# Side-chain swaps in a minibinder for an ester cyclase

The target was an ester cyclase from Ignavibacteria bacterium.

Target sequence: MSPANIIEEFLIAIEQRNFTKAEDLLSNSFKVTGVAPDTLDASGFMSIHRALGNGIPDFRFNYEFLKEKGGAVNVRFHITGTHTKSMPAPYAGLRTIAPTNKSVNMPDEQVEFTVRDNKIQKLQVTHVEGGGLPGLLKQIGVDLRVEA

Starting binder: SMVPLLKFLVFAIFNMGDEKELDQLYATIRRLLPRALKNAESEEERRALEEIAAKGEKDYAAQKRKLQA

Computed backbone of the complex, before any changes:
């Protein structure tokens, strides 16, 4: 199976909220950077997406494959959805976010997947203004200035 | 522990696209850090908070310069 097909199955699984299938496509040594302050493993990354999928049932990556060299695949995301359900805390130290009914329309985000042995080994998210989890939270009205 | 929250807030510094938002986020970090240090339950937690404070100051200055350029 091609690297791009594996990545597409992974992204579709997340969009369908089939997180068991999505996690099965990640290697045991999976790492992601650019999503949180620290490098995350598979469990940490999937916890974020479980929270997002609960709050935004229509979550879409709107992905576009750009370039593939061997096992490295560059993808552009344009995340959209509407926050219509309670979102469990998407990161430690935050709280459950009651439905805001606000729409999310994230900026284009550049992402590089590394695939080997039919498993996703690594995901690197490039920073953009208004992107990432902080950008998404801002769009749904989460005020990070509120005391914990 | 407030360490994960404060790490997340410092991480968010480079997502602030205008000076007003950046200054408000950093003011929140500066307000929470003394409380977190006072309530720290171990030397390891204190060191983590001190590292967060140092990184926050550095990243705030860098983003401030970028937005003023």
């Amino acid at each position: 199976m091609s690297p791009a097909n594996i990545i597409e199955e992974f992204l579709i699984a997340i969009e369908q909220r089939n997180f068991t299938k999505a996690e099965d496509l990640l290697s045991n040594s999976f790492k992601v950077t650019g999503v949180a302050p620290d490098t995350l493993d598979a469990s940490g990354f999937m916890s974020i997406h479980r929270a997002l999928g609960n709050g935004i049932p229509d979550f879409r990556f709107n992905y576009e494959f750009l370039k593939e060299k061997g096992g490295a695949v560059n993808v552009r995301f344009h995340i959209t959805g509407t926050h219509t359900k309670s979102m469990p805390a998407p990161y430690a130290g935050l709280r459950t976010i009651a439905p805001t009914n606000k729409s999310v329309n994230m900026p284009d985000e550049q992402v590089e997947f590394t695939v080997r042995d039919n498993k996703i080994q690594k995901l690197q998210v490039t920073h953009v203004e208004g992107g990432g989890l902080p950008g998404l939270l801002k769009q749904i009205g989460v005020d990070l200035r509120v005391e914990a | 522990s407030m360490v994960p929250l404060l790490k997340f807030l410092v991480f968010a510094i480079f997502n602030m696209g205008d000076e007003k938002e950046l200054d408000q986020l950093y003011a929140t970090i500066r307000r929470l850090l003394p409380r977190a240090l006072k309530n720290a339950e171990s030397e390891e937690e204190r060191r983590a908070l001190e590292e967060i404070a140092a990184k926050g100051e550095k990243d705030y200055a860098a983003q401030k310069r970028k937005l003023q350029a």

Every structure and binding outcome here was predicted by a model, and none was measured in the lab.

## 1. F8Y and R31L

The F8Y/R31L mutant was predicted to bind less tightly than the starting design. F8, on the binder's first helix, had nestled among the target's P37, Y91, L94, L133, P134, L137 and L144, and tyrosine lost touch with P37 and L133. On the second helix, R31 had only grazed target R145, and leucine grazed V146 instead. Binder Q24 also lost its hydrogen bond to R145. The two swaps' effects could not be separated here, and neither was kept.

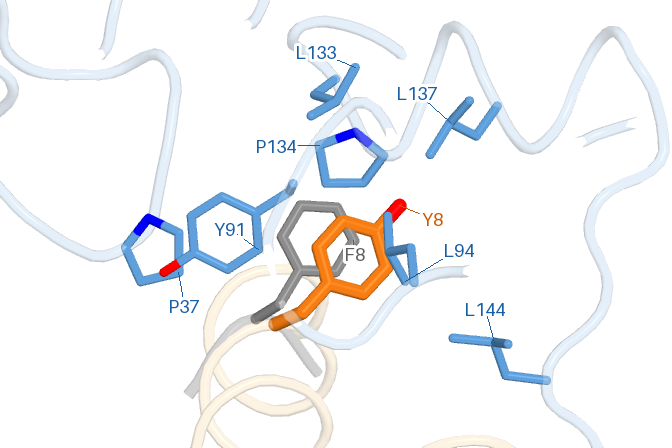
F8Y near target P37, Y91, L133 and P134, with the old side chain gray, the new one orange and the target's residues blue. Throughout, dashed lines are the polar contacts of just the one model drawn; the description keeps to bonds found in a majority of the models.

## 2. F8Y

Predicted affinity went down with F8Y alone. The tyrosine held on to much of the target's pocket but left P37 and L137. Its hydroxyl adds bulk and needs a hydrogen-bond partner, probably a poor match for such greasy surroundings. The starting design remained the current lead.

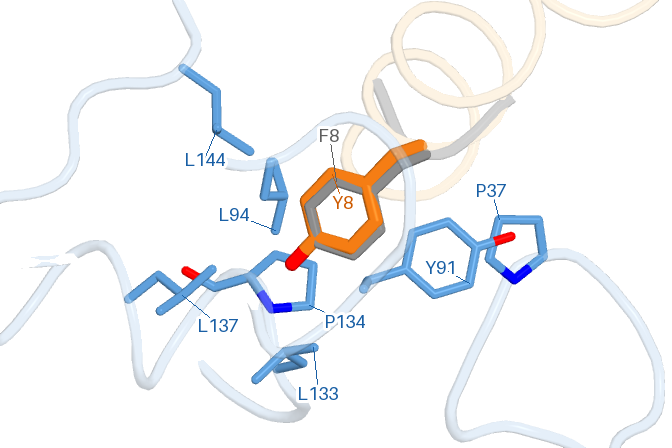
F8Y among target P37, Y91, L94 and L137.

## 3. R35N

With R35N, the modelled association seemed to hold. Neither arginine nor asparagine made a lasting target contact from this spot on the second helix, which may be why losing the charge mattered little. The swap was not carried forward.

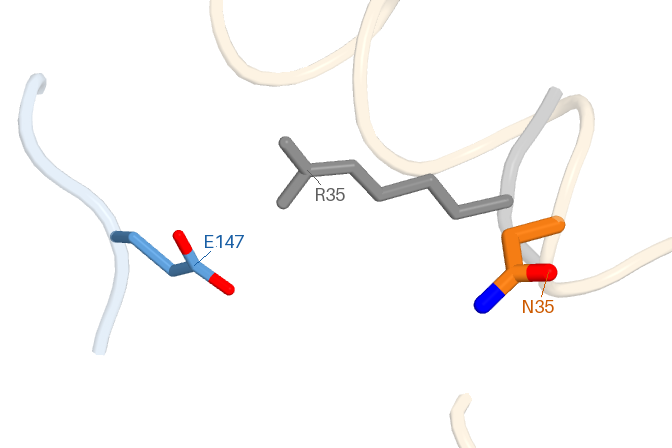
R35N near target E147.

## 4. P4L

Predicted engagement of the target waned with P4L. Proline and leucine both rested against target A92, so the contacts offered no clear explanation. Proline often suits the start of a helix and may have helped shape this one. P4 stayed.

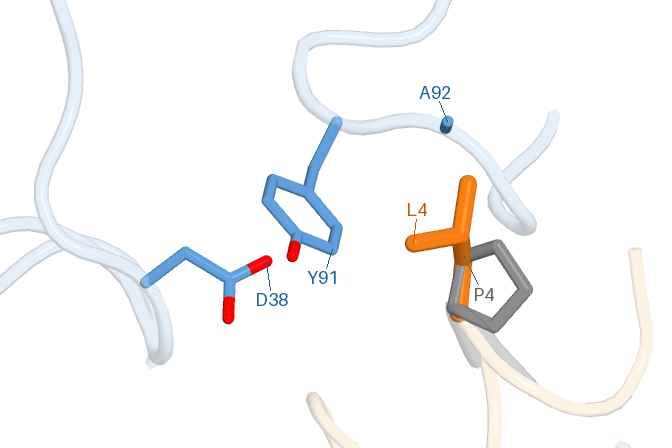
P4L beside target D38, Y91 and A92.

## 5. N15T and Q24E

The N15T/Q24E mutant was expected to bind more tightly than the current lead. Binder N15 had hydrogen-bonded to the backbone of target G131. With threonine there, the binder's own backbone bonded to that of G130, and packing on P134 continued.

On the second helix, glutamate turned Q24's hydrogen bond with target R145 into a salt bridge, a natural pairing of opposite charges. Binder K66 also gained a salt bridge to target E129. Either swap could have helped, and both entered the current lead.

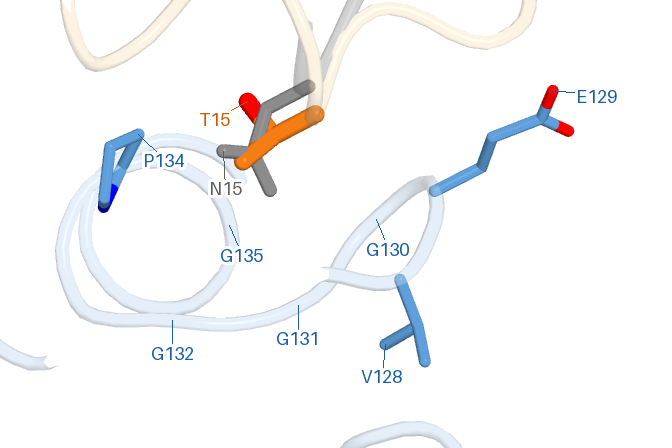
N15T alongside target G130, G131 and P134.

## 6. E21L

Predicted affinity fell with E21L. E21, on the second helix, had formed a salt bridge with target K138 and leaned on R145, whereas leucine merely brushed K138. Binder T28's hydrogen bond to the R145 backbone also disappeared. An acid apparently suited these basic neighbours better, and E21 was retained.

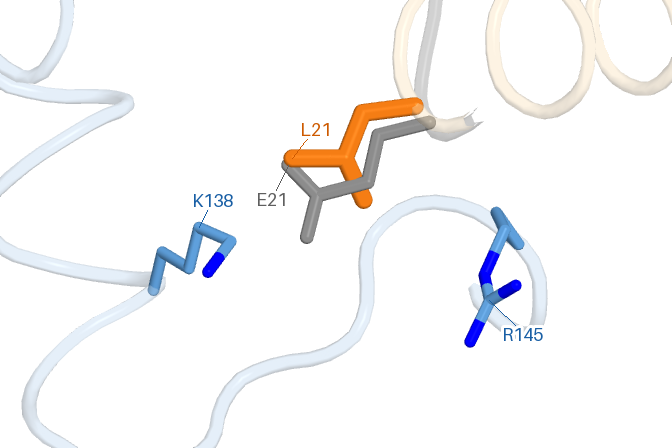
E21L near target K138 and R145.

## 7. K58R

With K58R, the modelled association seemed to improve. This position lay on the binder's third helix, where neither lysine nor arginine touched the target consistently, so the contacts did not explain the gain. R58 joined T15 and E24 in the current lead.

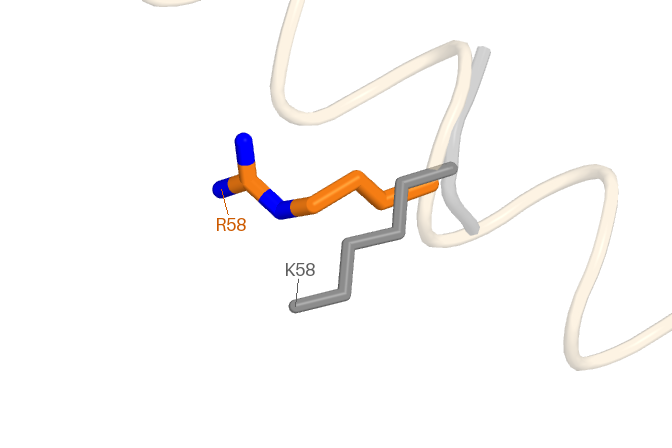
K58R, with no target residue close enough to be drawn.

## 8. F11H and L25A

Predicted engagement dropped sharply with F11H and L25A. Binder F11 had spread from the first helix across the target's G34–P37 loop, H127 and P134. Histidine hydrogen-bonded to the V35 backbone but no longer packed on G34, V35 or H127. At binder position 25, alanine skimmed target R145 just as leucine had. A smaller, more polar ring was a plausible cause, though L25A could have contributed. Both swaps were discarded.

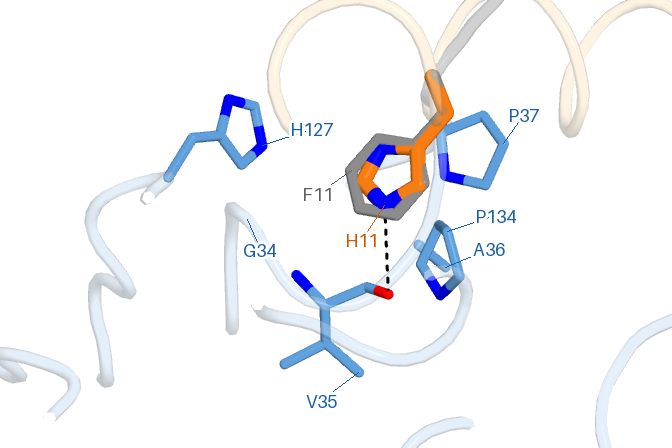
F11H against the target's G34–P37 loop, H127 and P134.

## 9. F11L and E21W

The F11L/E21W mutant was predicted to bind far less tightly than the current lead. Leucine kept A36, P37 and P134 on the target but, like histidine, gave up G34, V35 and H127. Tryptophan lay against target K138, D143 and R145 at the cost of the K138 salt bridge, and binder F8 slipped off P37. Losing either the broad ring or the charge could have hurt, and the current lead stood.

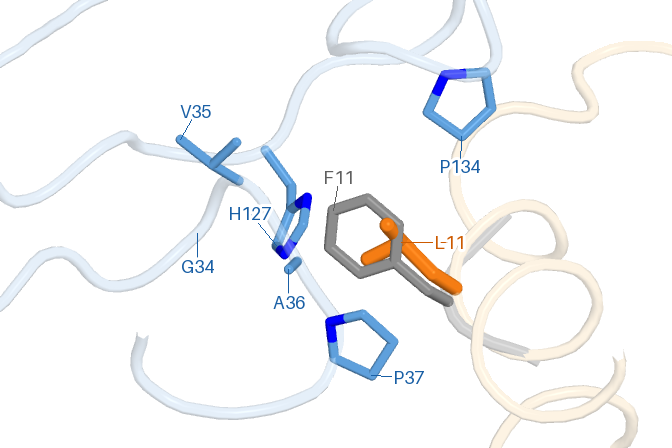
F11L near target V35, A36, P37 and H127.

## 10. L25P

Predicted affinity plunged with L25P. Both residues made only glancing contact with target R145, but proline lacks a backbone NH and tends to bend a helix. Distortion of the second helix could explain the wider damage: binder E21 lost its bridge to K138, F8 left P37, and F11 left G34. Leucine stayed.

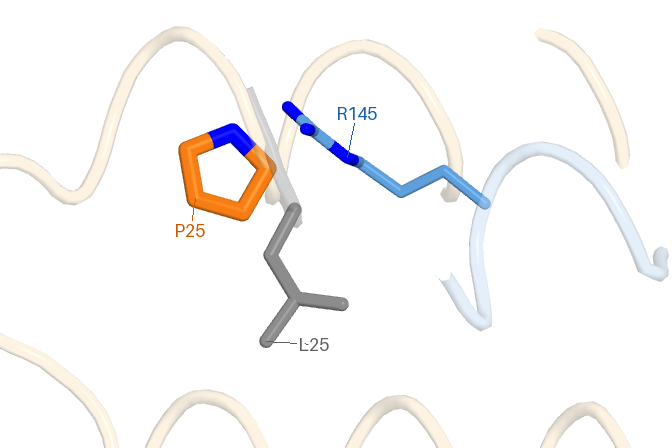
L25P near target R145.

## 11. L5A

With L5A, the modelled association seemed to deteriorate badly. L5, early in the first helix, had lightly touched target A92, G93 and L94, and alanine reached only G93. The binder's T28 hydrogen bond and K66 salt bridge vanished too. Such faint local contacts hardly explained so large a drop, though leucine's bulk may have helped seat the helix. The swap was dropped.

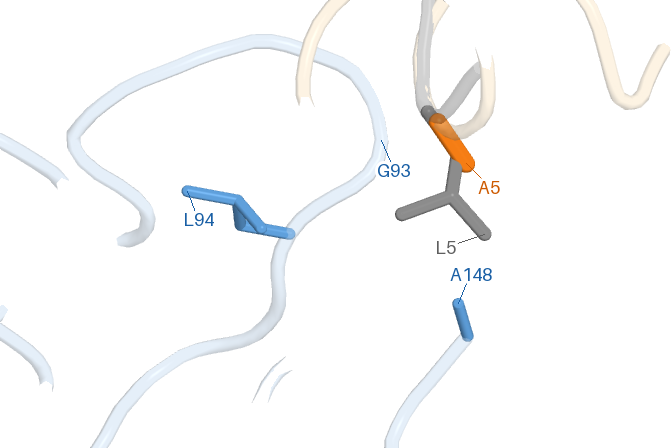
L5A near target G93, L94 and A148.

## 12. P4E and A12I

Predicted engagement fell steeply with P4E and A12I. Binder P4 had sat against target A92, and binder A12 against P134. The mutant could not be placed reliably on the target, so its contacts were unknown. A branched isoleucine might have crowded P134, or glutamate might have disturbed the start of the helix. Neither was kept.

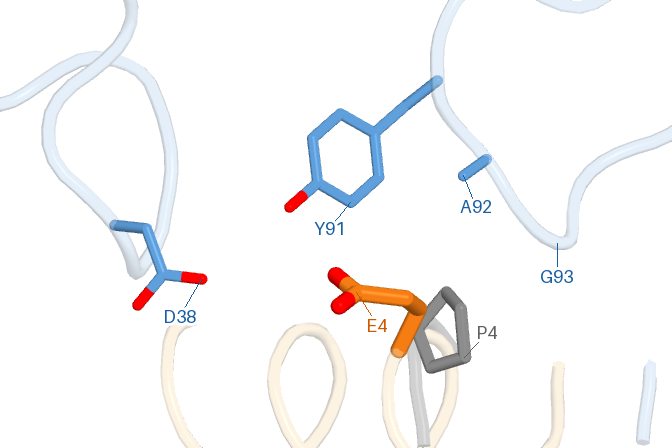
P4E near target D38, Y91, A92 and G93.

## 13. T15N

The T15N mutant, which restored the original asparagine, was expected to bind less tightly than the current lead. Asparagine still packed on target P134 and made hydrogen bonds involving G130, G131 and K138. However, the backbone-to-backbone bond with G130 was gone, and binder F11 lost G34. Extra hydrogen bonding apparently did not compensate. This single reversal suggested that threonine had earned its place, and it stayed.

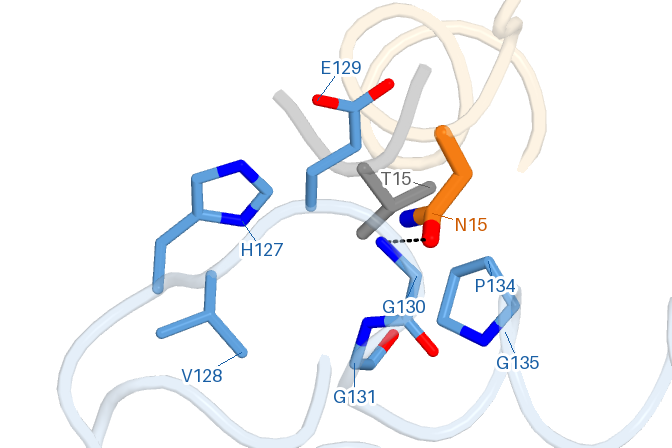
T15N beside target G130, G131 and P134.

## 14. F8Y

Predicted affinity went down sharply when F8Y was made in the current lead. The tyrosine preserved the other pocket contacts but missed target P37, as it had in both earlier mutants. The hydroxyl may have shifted the ring away from that proline. F8 was kept.

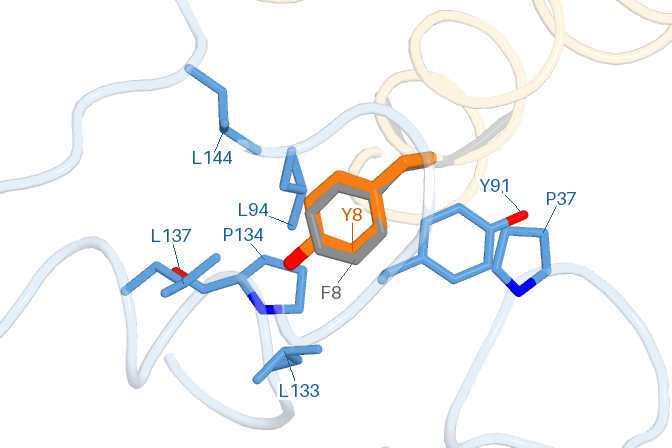
F8Y among target P37, Y91, L133 and L144.

## 15. K7T

With K7T, the modelled association seemed to weaken greatly. K7, on the first helix, had lain along target P37 and ended in a salt bridge with D38. Short, uncharged threonine kept the packing but lost the bridge, and binder K66 parted from target E129. Lysine's reach and charge probably both mattered, and it remained.

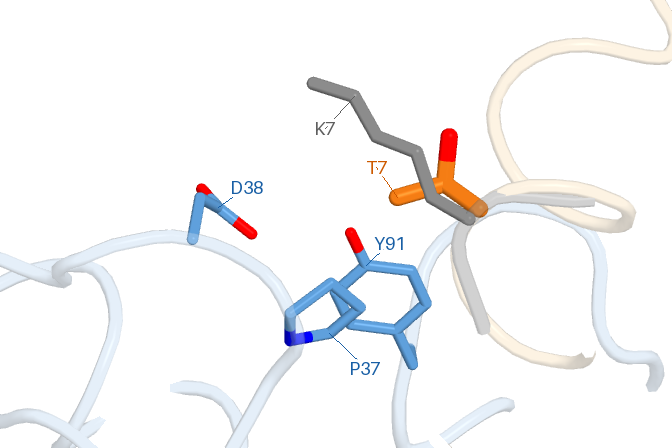
K7T next to target P37 and D38.

## 16. T15S

Predicted engagement waned with T15S. Serine preserved the backbone bond to target G130 and added a hydrogen bond to the G131 backbone, but without threonine's methyl group it no longer packed on P134. Threonine may have done best because it offered both the backbone pairing and the packing, while asparagine and serine each offered only one. T15 stayed.

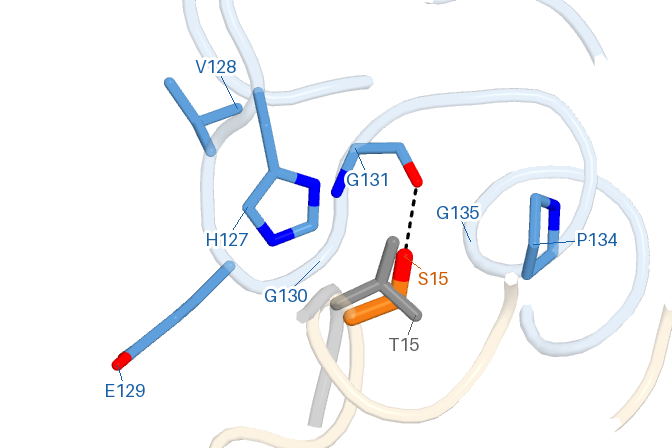
T15S beside target G130, G131 and P134.

## 17. L25R

The L25R mutant was predicted to bind much less tightly than the current lead. Where leucine had brushed target R145, arginine packed on L144. Binder F14 gained contact with target V128 and G131, but E24 stopped packing on R145, and K66 lost E129. A positive charge so close to R145 may have been unwelcome. L25 was retained.

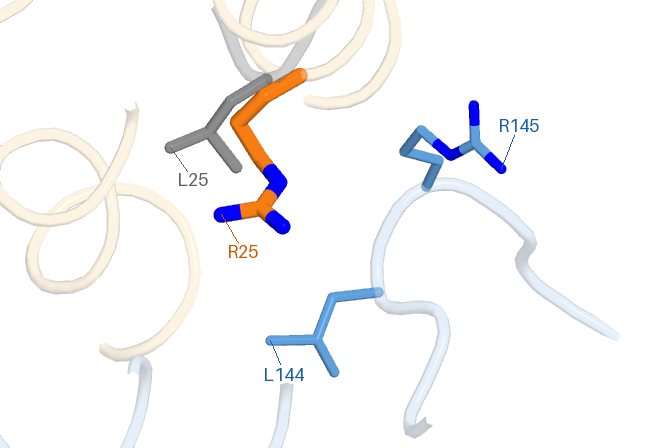
L25R near target L144 and R145.

## 18. L9K

Predicted affinity went up with L9K. L9, on the first helix, had simply packed on target L144. Lysine kept that contact and added hydrogen bonds to the backbone of L144 and V146, probably because its long carbon chain could stand in for leucine while its amine reached the loop's carbonyls. Binder F14 gained target V128 and G131, and L25 settled on R145, although the K66 salt bridge was lost. The swap was carried forward.

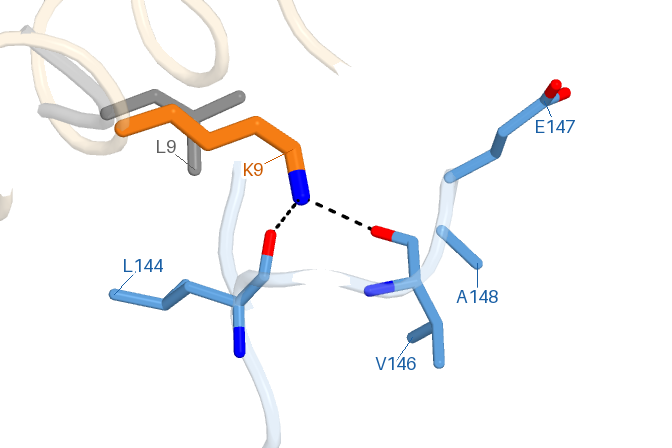
L9K beside target L144, V146 and E147.

## The final design

The best design combined L9K, N15T, Q24E and K58R. It was predicted to bind far better than the start, with a confidently modelled interface.

Final binder: SMVPLLKFKVFAIFTMGDEKELDELYATIRRLLPRALKNAESEEERRALEEIAAKGERDYAAQKRKLQA

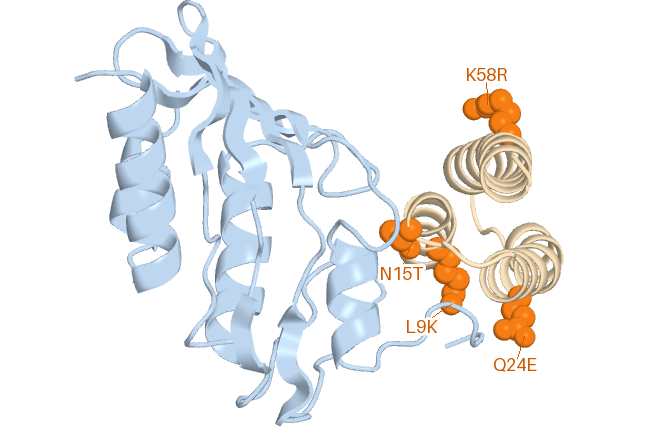
The final complex, with the target pale blue, the binder pale orange and the side chains that differ from the start as orange spheres.

## What this target wants from a binder

The predictions favored a nonpolar core on the binder's first helix. F8 filled the pocket around target P37, Y91 and P134, and F11 covered the V35–P37 loop and H127, although F11 was only ever replaced alongside another swap. Nearby, the best design kept P4, L5 and a small A12.

Around that core, the predictions favored polar residues that also packed. Binder K7 paired with target D38, K9 reached the backbone of L144 and V146, and T15 combined a backbone bond to G130 with contact on P134.

On the second helix, they favored acids facing the target's basic residues: E21 for K138 and E24 for R145, though Q24E was never tried alone. Binder L25 and T28 lay along R145, while R31 and R35 formed salt bridges with target E147 in the final model. Away from the interface, R58 was preferred for no evident reason.

The predictions argued against a hydroxyl on the ring at binder position 8, removing the charge at 7 or 21, leucine at 4, alanine at 5, and proline or arginine at 25. At position 15, extra hydrogen bonds did not appear to make up for losing threonine's fit.